# Mutations in an antibody Fv against a Bacteroidales nuclear pore complex subunit

A loop phenylalanine amid acidic residues marks the binding site on the target, a Bacteroidales protein annotated as a nuclear pore complex subunit. All structures and binding effects here are computed, not measured.

Target: MAKLLIMATDESPQIMFDPSRGILDVFGKSLPENINDFYSPLDQAVAKYVENPQPETTISFDLVYLNSASTKRILEIIYHFEKLYKSGAKVILNWYYDQFDEDMRDEGEDFARLTDLPVKMIEKLERL

Starting Fv: VH: EVQLVESGGGLVQPKGSLKLSCATSGFTFSYAHMHWVRQAPGKDLEWVARIQNKNKDYATYYAASVKDRITISRDDSQSMLYLEMNSLRSEDTAMYYCVREQKGPNLIPEIFWGQGTTLTVSS VL: EIQMTQTTSSLSASLGDRVTISCRASQDIGKRLNWYQQQPDGAVKLLIYYTSYLSSGVPSRFSGSGSGTDYSLTITNLEQEDIATYFCQQHNDRIWTFGGGTKLEIK

Folding the sequences together gives this model.
């Protein structure tokens, strides 16, 4: 039940994945040069987690920048959780966005359209 | 200093084609979403098209009134926005504005308009 | 497509007056509404974003309010430079839709 902890940089998000609690938090900016190398550990951890999951799983994204390559990798990670959800487990995806950040709002709505996961859109009025 | 300078307007015949340009400077063009907005003489502003920035993979959106006749495009290496218009009609006669939309500091929107270029479709 | 309506196409007022310009959306737009000022020469600038926030350099005598489908722009203490056409614009659905504009004239 090892946690995955990745510290944020100016161009890559903080990742905290705790399989023992069924919690995934992703915070910051997602612009890494090597997208696949950055997200591959998370993808592998999630793929393993969904083989023996917690009864409830909560995923949260709180991003201020997201490039299209990161969006693709995030969507692939979300598909692991979608399979878990379709098997009958409780899975919730929280998508945070600043009230002025239309791009980030649109990303969350797109994920909601592309998957069967229940996506909760959470508008932040004070992000600073 | 942010500058947006439209060009390529003029007089064209119905069913003709034209390509409008917008030369930009004073900001990092690849971060901006770009728009075309038009205004027929004595009429209201009408949004025409949007092309998103590099982070959004340059996705495009069009007003229903111009769909299938108009192509928005950009060249980030030259900081240029374009609008290609085909099968022109008299109702396409308007002033065409280039508009920059970008997230500024603290996510505050920065929206700047060019001076416009006039397209006239002869009758 | 979201429709934006400014029922008043022109207003006449005196210097120093207070005026209110209305804008109505065909559906709830979640306060995602901007106001623009178009000068008589055609130059356009952003006045107000997200219903009530002043753009940089805009005098505090401009203010905006509203929610749901009903929005307004208020100008107090009118000055000569306020002769312009004012447009509302929604940005709730990835496209832009403008109101028909309200032309402000000073008596």
């Amino acid at each position: 039940m090892a946690k995955l902890l990745i510290m944020a940089t100016d161009e890559s998000p903080q990742i905290m994945f705790d399989p023992s609690r069924g919690i995934l938090d992703v915070f910051g900016k997602s612009l890494p040069e090597n997208i696949n190398d950055f997200y591959s550990p998370l993808d592998q951890a999630v793929a393993k987690y969904v083989e023996n999951p917690q009864p409830e799983t909560t995923i949260s994204f709180d991003l201020v920048y997201l490039n299209s390559a990161s969006t693709k990798r995030i969507l692939e990670i979300i598909y692991h959780f979608e399979k878990l959800y379709k098997s009958g487990a409780k899975v919730i995806l929280n998508w945070y966005y600043d009230q002025f950040d239309e791009d980030m709002r649109d990303e969350g709505e797109d994920f909601a359209r592309l998957t069967d996961l229940p996506v909760k859109m959470i508008e932040k009025l004070e992000r600073l | 200093e942010v500058q947006l300078v439209e060009s390529g307007g003029g007089l064209v015949q119905p069913k003709g084609s034209l390509k409008l340009s917008c030369a930009t400077s004073g900001f990092t063009f690849s971060y901006a979403h770009m728009h075309w907005v038009r205004q027929a003489p004595g009429k209201d502003l009408e949004w025409v098209a949007r092309i998103q920035n590099k982070n959004k993979d340059y996705a495009t959106y069009y007003a229903a009134s111009v769909k299938d006749r108009i192509t928005i495009s950009r060249d980030d290496s030259q900081s240029m926005l374009y609008l290609e218009m085909n099968s022109l009609r008299s109702e396409d006669t308007a002033m065409y504005y280039c508009v920059r939309e970008q997230k500024g500091p603290n996510l505050i929107p920065e929206i700047f308009w060019g001076q416009g270029t006039t397209l006239t479709v002869s009758s | 497509e979201i429709q934006m309506t400014q029922t008043t196409s022109s207003l006449s007022a005196s210097l120093g007056d207070r005026v209110t310009i209305s804008c109505r959306a065909s559906q709830d737009i979640g306060k995602r509404l901007n106001w623009y000022q178009q000068q008589p020469d055609g130059a356009v600038k952003l006045l107000i974003y997200y219903t009530s926030y002043l753009s940089s350099g805009v005098p505090s005598r401009f203010s905006g309010s509203g929610s749901g489908t009903d929005y307004s722009l208020t100008i107090t203490n009118l000055e000569q430079e306020d002769i312009a056409t004012y447009f509302c614009q929604q940005h709730n659905d990835r496209i832009w839709t403008f109101g028909g504009g309200t032309k402000l004239e000073i008596k």

Numbering is sequential along each chain. H: and L: mark the heavy and light chains, and target residues have no prefix. The starting Fv is the first working design.

## L to F at position H:107, Y to N at position L:50

H:L107 rests against D98, and L:Y50 against Q99 and F100. After both mutations, predicted affinity is far lower. The variant cannot be placed reliably, so its contacts offer no explanation.

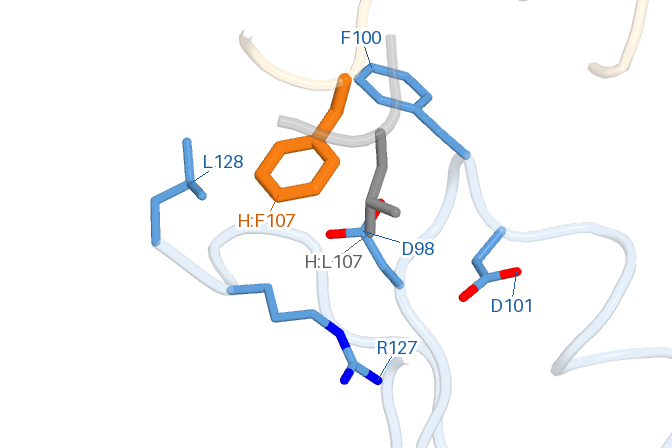
L (gray) to F (orange) at H:107, overlaid on the earlier pose, with target D98, F100 and D101 in blue. These views use one predicted model apiece and draw its polar contacts as dashes; the text follows the consensus of the predictions, so the two can differ.

## H to R at position H:33, N to H at position H:106

H:H33 hydrogen-bonds to D103, while H:N106 lacks a stable partner. With both mutations in place, modelled engagement is worse than the working design's. H:R33 forms salt bridges with E102 and D103, and H:H106 grazes L128. However, H:R50 loses its D103 bridge, and H:K103 and L:Y53 lose hydrogen bonds, suggesting that the added charge displaces existing interactions.

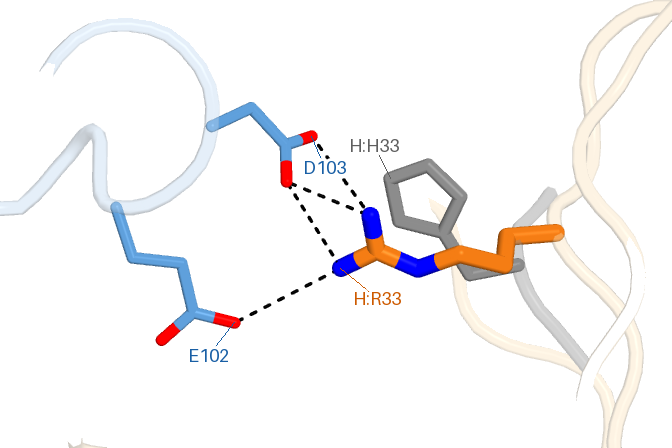
H to R at H:33, with E102 and D103.

## K to F at position H:103, Y to M at position L:53

H:K103 pairs with D101, touches Y65 and bonds to the V64 backbone; L:Y53 contacts Q99 and F100. The predicted verdict is roughly unchanged binding, and neither mutation is kept. In a shifted pose, H:F103 meets E102 and L:M53 retains F100. New backbone hydrogen bonds to L66 and F100 may offset the lost polar contacts.

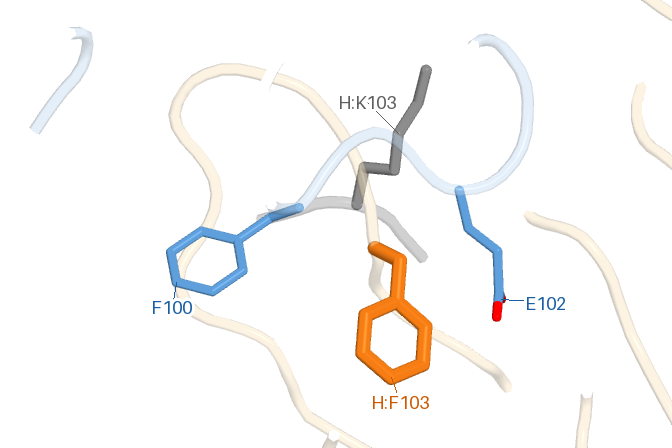
K to F at H:103, with F100 and E102, the earlier binder overlaid on the new pose.

## Q to M at position H:52, I to R at position H:108

H:Q52 grazes D103, and H:I108 makes no consistent contact. Versus the working design, this variant is the stronger predicted binder and replaces it. H:R108 lies against F100 and forms a salt bridge with E126, while H:M52 stays peripheral and H:R50 loses its D103 bridge. Arginine's long, charged side chain plausibly suits a ring beside an acid, although neither mutation is tested alone.

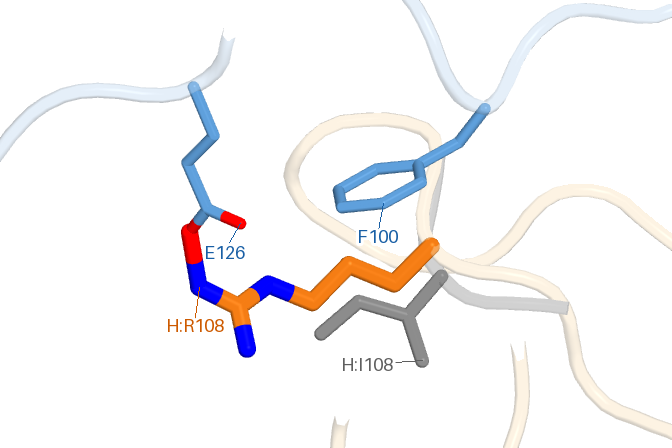
I to R at H:108, with F100 and E126.

## Y to H at position L:53, H to E at position L:91

L:Y53 leans on F100, and L:H91 hydrogen-bonds to E102. The pair is predicted to be detrimental relative to the working design. L:H53 keeps F100, but L:E91 brings negative charge near E102, and L:N92 loses its bonds to R105. Repulsion is a likely contributor.

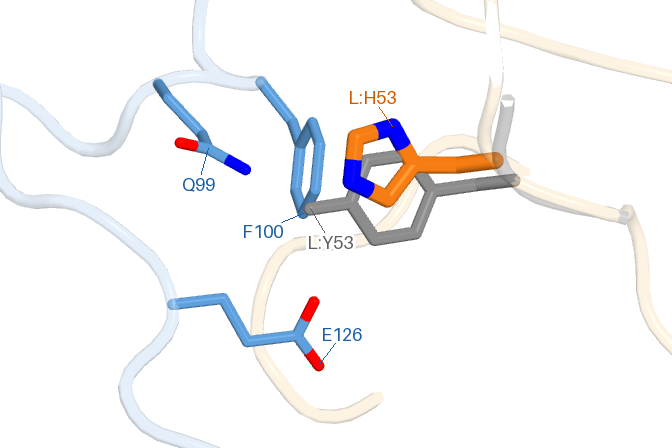
Y to H at L:53, with Q99, F100 and E126.

## D to T at position H:57, R to F at position H:108

H:D57 brushes S68, while H:R108 engages F100 and E126. These mutations are computed to be unfavorable for binding. H:T57 remains marginal, and H:F108 keeps the F100 contact without the salt bridge, suggesting that packing cannot substitute for charge here.

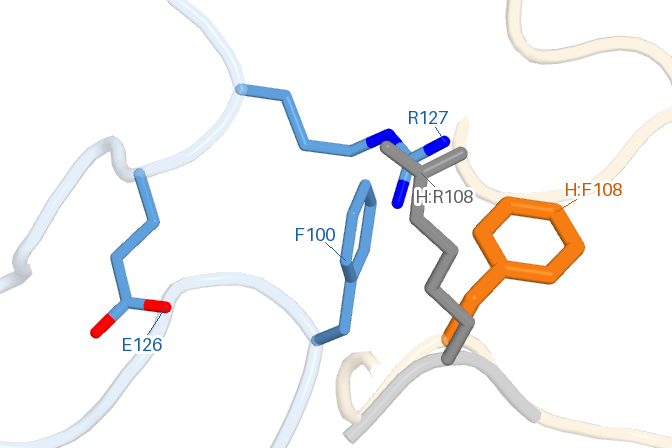
R to F at H:108, with F100, E126 and R127.

## R to Q at position H:108, P to R at position H:109

H:R108 pairs with E126 beside F100, which H:P109 only skims. After both mutations, expected affinity is lower. H:R109 forms a salt bridge with E102, but H:Q108 scarcely reaches F100. The relocated charge apparently fails to replace the original contacts.

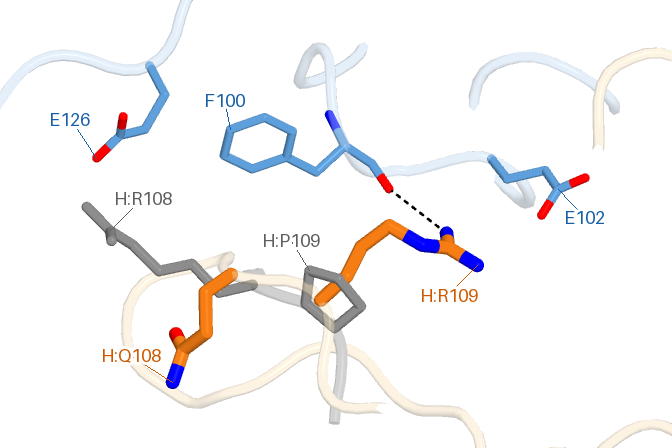
R to Q at H:108 and P to R at H:109, with F100, E102 and E126.

## Y to D at position L:53, R to N at position L:94

L:Y53 touches F100, and L:R94 forms salt bridges with D106 and D110. With these mutations in place, predicted engagement is far worse than the working design's. No dependable pose emerges. Adding an acid and removing a base plausibly clashes with this acidic site.

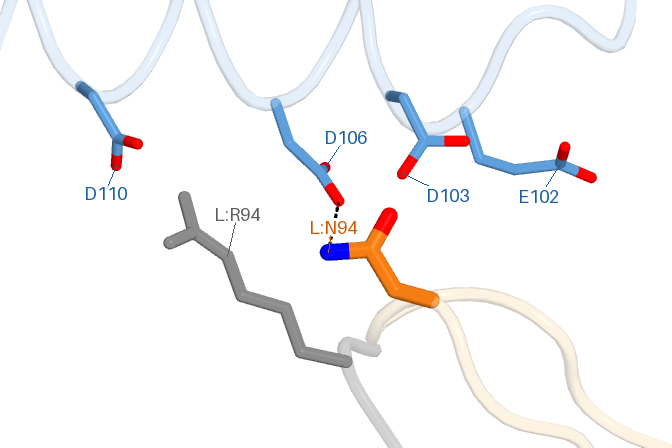
R to N at L:94, with E102, D103, D106 and D110.

## L to E at position H:107, Y to Q at position L:49

H:L107 contacts V64 and D98, and framework residue L:Y49 contacts F100. The computed verdict is essentially unchanged binding, so the working design stays. H:E107 only brushes D98 and F100, and L:Q49 has no lasting contact. New hydrogen bonds to the L66 and F100 backbones may compensate.

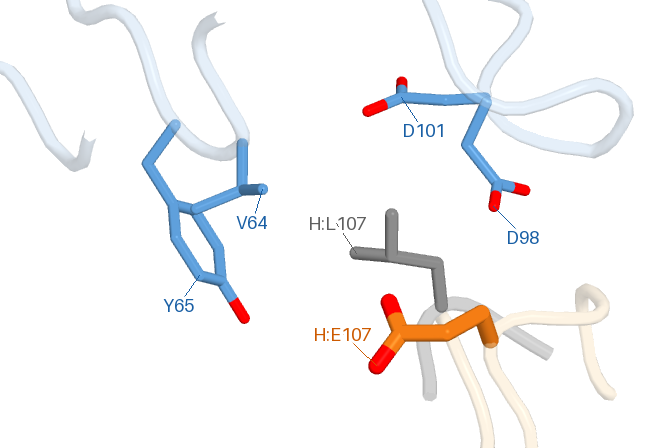
L to E at H:107, with V64, Y65, D98 and D101.

## H to S at position H:33, R to Q at position L:94

H:H33 bonds to D103, and L:R94 pairs with D106 and D110, all helix acids. Versus the working design, this variant is a far weaker predicted binder. H:S33 loses contact, and L:Q94 makes only a hydrogen bond to D106. The missing salt bridges probably matter, though their cost cannot be separated from the histidine's.

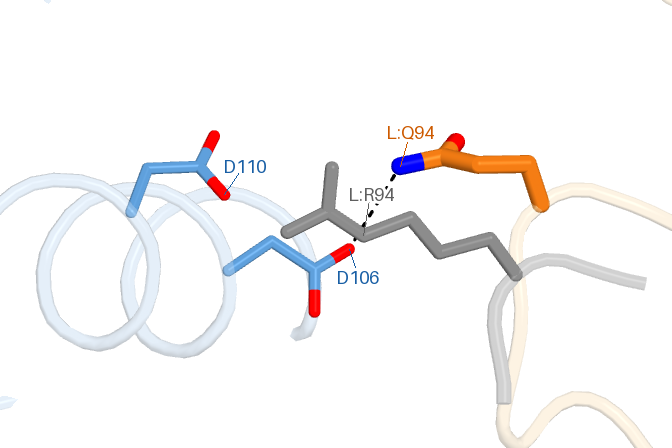
R to Q at L:94, with D106 and D110.

## L to N at position H:107, R to A at position L:32

H:L107 touches V64 and D98; L:R32 pairs with E123 but lies against like-charged R105. The mutations are expected to be about neutral and are not retained. H:N107 meets F100, and L:A32 hardly reaches R105. Relieved repulsion may balance the lost salt bridge.

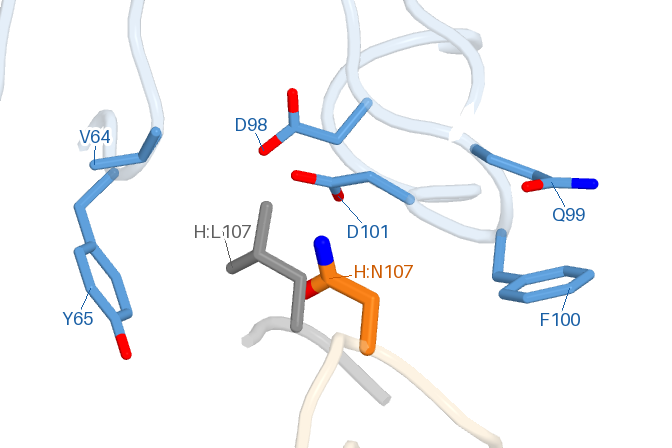
L to N at H:107, with V64, D98 and F100.

## M to L at position H:52, L to I at position H:107

H:M52 skims D103, and H:L107 sits against V64 and D98. The pair is modelled as roughly neutral for binding and is set aside. H:L52 has no stable partner, and H:I107 trades V64 for D101, apparently an even exchange.

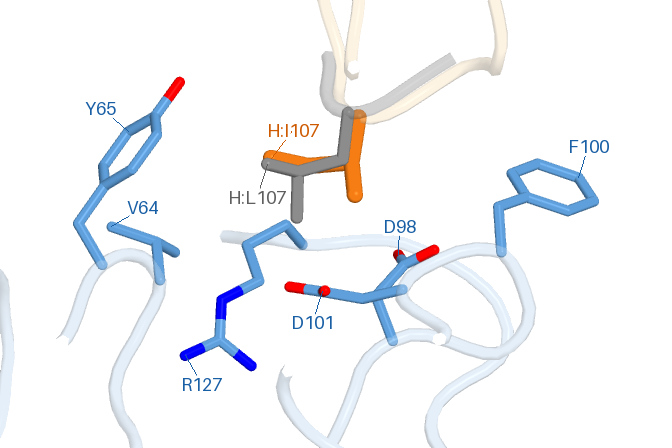
L to I at H:107, with V64, D98 and D101.

## L to T at position H:107, H to S at position L:91

H:L107 contacts V64 and D98, while L:H91 presses against and bonds to E102. After both mutations, predicted affinity is higher, and the variant becomes the working design. H:T107 nestles against D98 and D101, L:S91 keeps the E102 hydrogen bond, and L:R32 gains an E102 salt bridge and a Q99 backbone bond. The smaller serine may make room for L:R32, though threonine could also contribute.

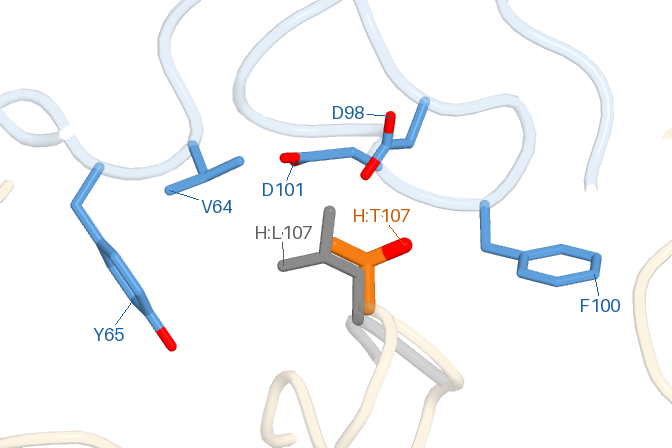
L to T at H:107, with V64, D98 and D101.

## R to H at position L:32, D to R at position L:93

L:R32 pairs with E102 and E123 close to R105, which L:D93 grazes. With both mutations in place, modelled engagement is better than the working design's, and both are kept. L:H32 touches E102 and R105 and hydrogen-bonds to E123, L:R93 lies against R113 despite their like charges, and H:R50 regains its D103 bridge. Less repulsion from R105 may help, but the individual effects are unresolved.

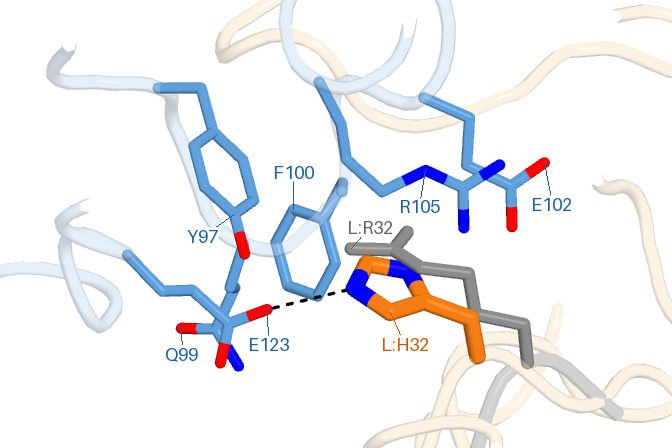
R to H at L:32, with E102, R105 and E123.

## What the predictions favor

The best design carries H:M52, H:T107, H:R108, L:H32, L:S91 and L:R93, and is predicted to bind far better than the starting Fv.

Sequence: VH: EVQLVESGGGLVQPKGSLKLSCATSGFTFSYAHMHWVRQAPGKDLEWVARIMNKNKDYATYYAASVKDRITISRDDSQSMLYLEMNSLRSEDTAMYYCVREQKGPNTRPEIFWGQGTTLTVSS VL: EIQMTQTTSSLSASLGDRVTISCRASQDIGKHLNWYQQQPDGAVKLLIYYTSYLSSGVPSRFSGSGSGTDYSLTITNLEQEDIATYFCQQSNRRIWTFGGGTKLEIK

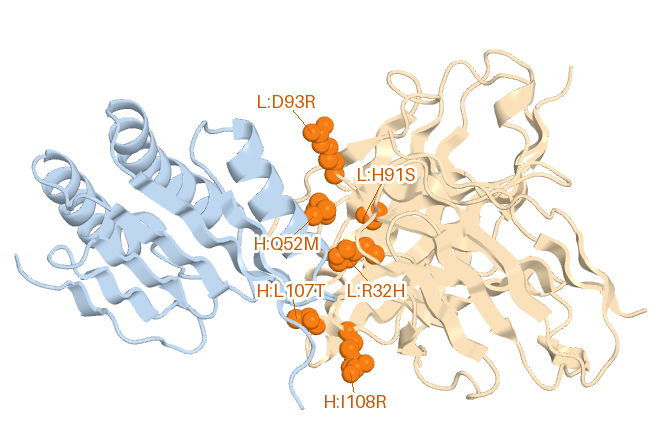
The final complex, with the target pale blue, the binder pale orange and mutated side chains as orange spheres.

The predictions favor positive side chains matched to particular acids: L:R94 at the helix around D106 and D110, and H:R108 at E126. H:K56 pairs with E107, and H:K103 with D101, although the latter appears replaceable. D103 seems best served by H:H33 with H:R50.

Tyrosines at L:49, L:50 and L:53 surround F100. Glutamine at L:49 and methionine at L:53 are tolerated, whereas the variant lacking L:Y50 fares badly. H:107 accepts varied side chains, and the best design has small hydroxyl residues there and at L:91, with histidine at L:32 beside R105.

Because the mutations come in pairs, the cautions are inferences: avoid removing the arginines at L:94 and H:108, placing acids at L:53 or L:91, putting a bulky ring at H:107, or adding arginine at the expense of existing salt bridges.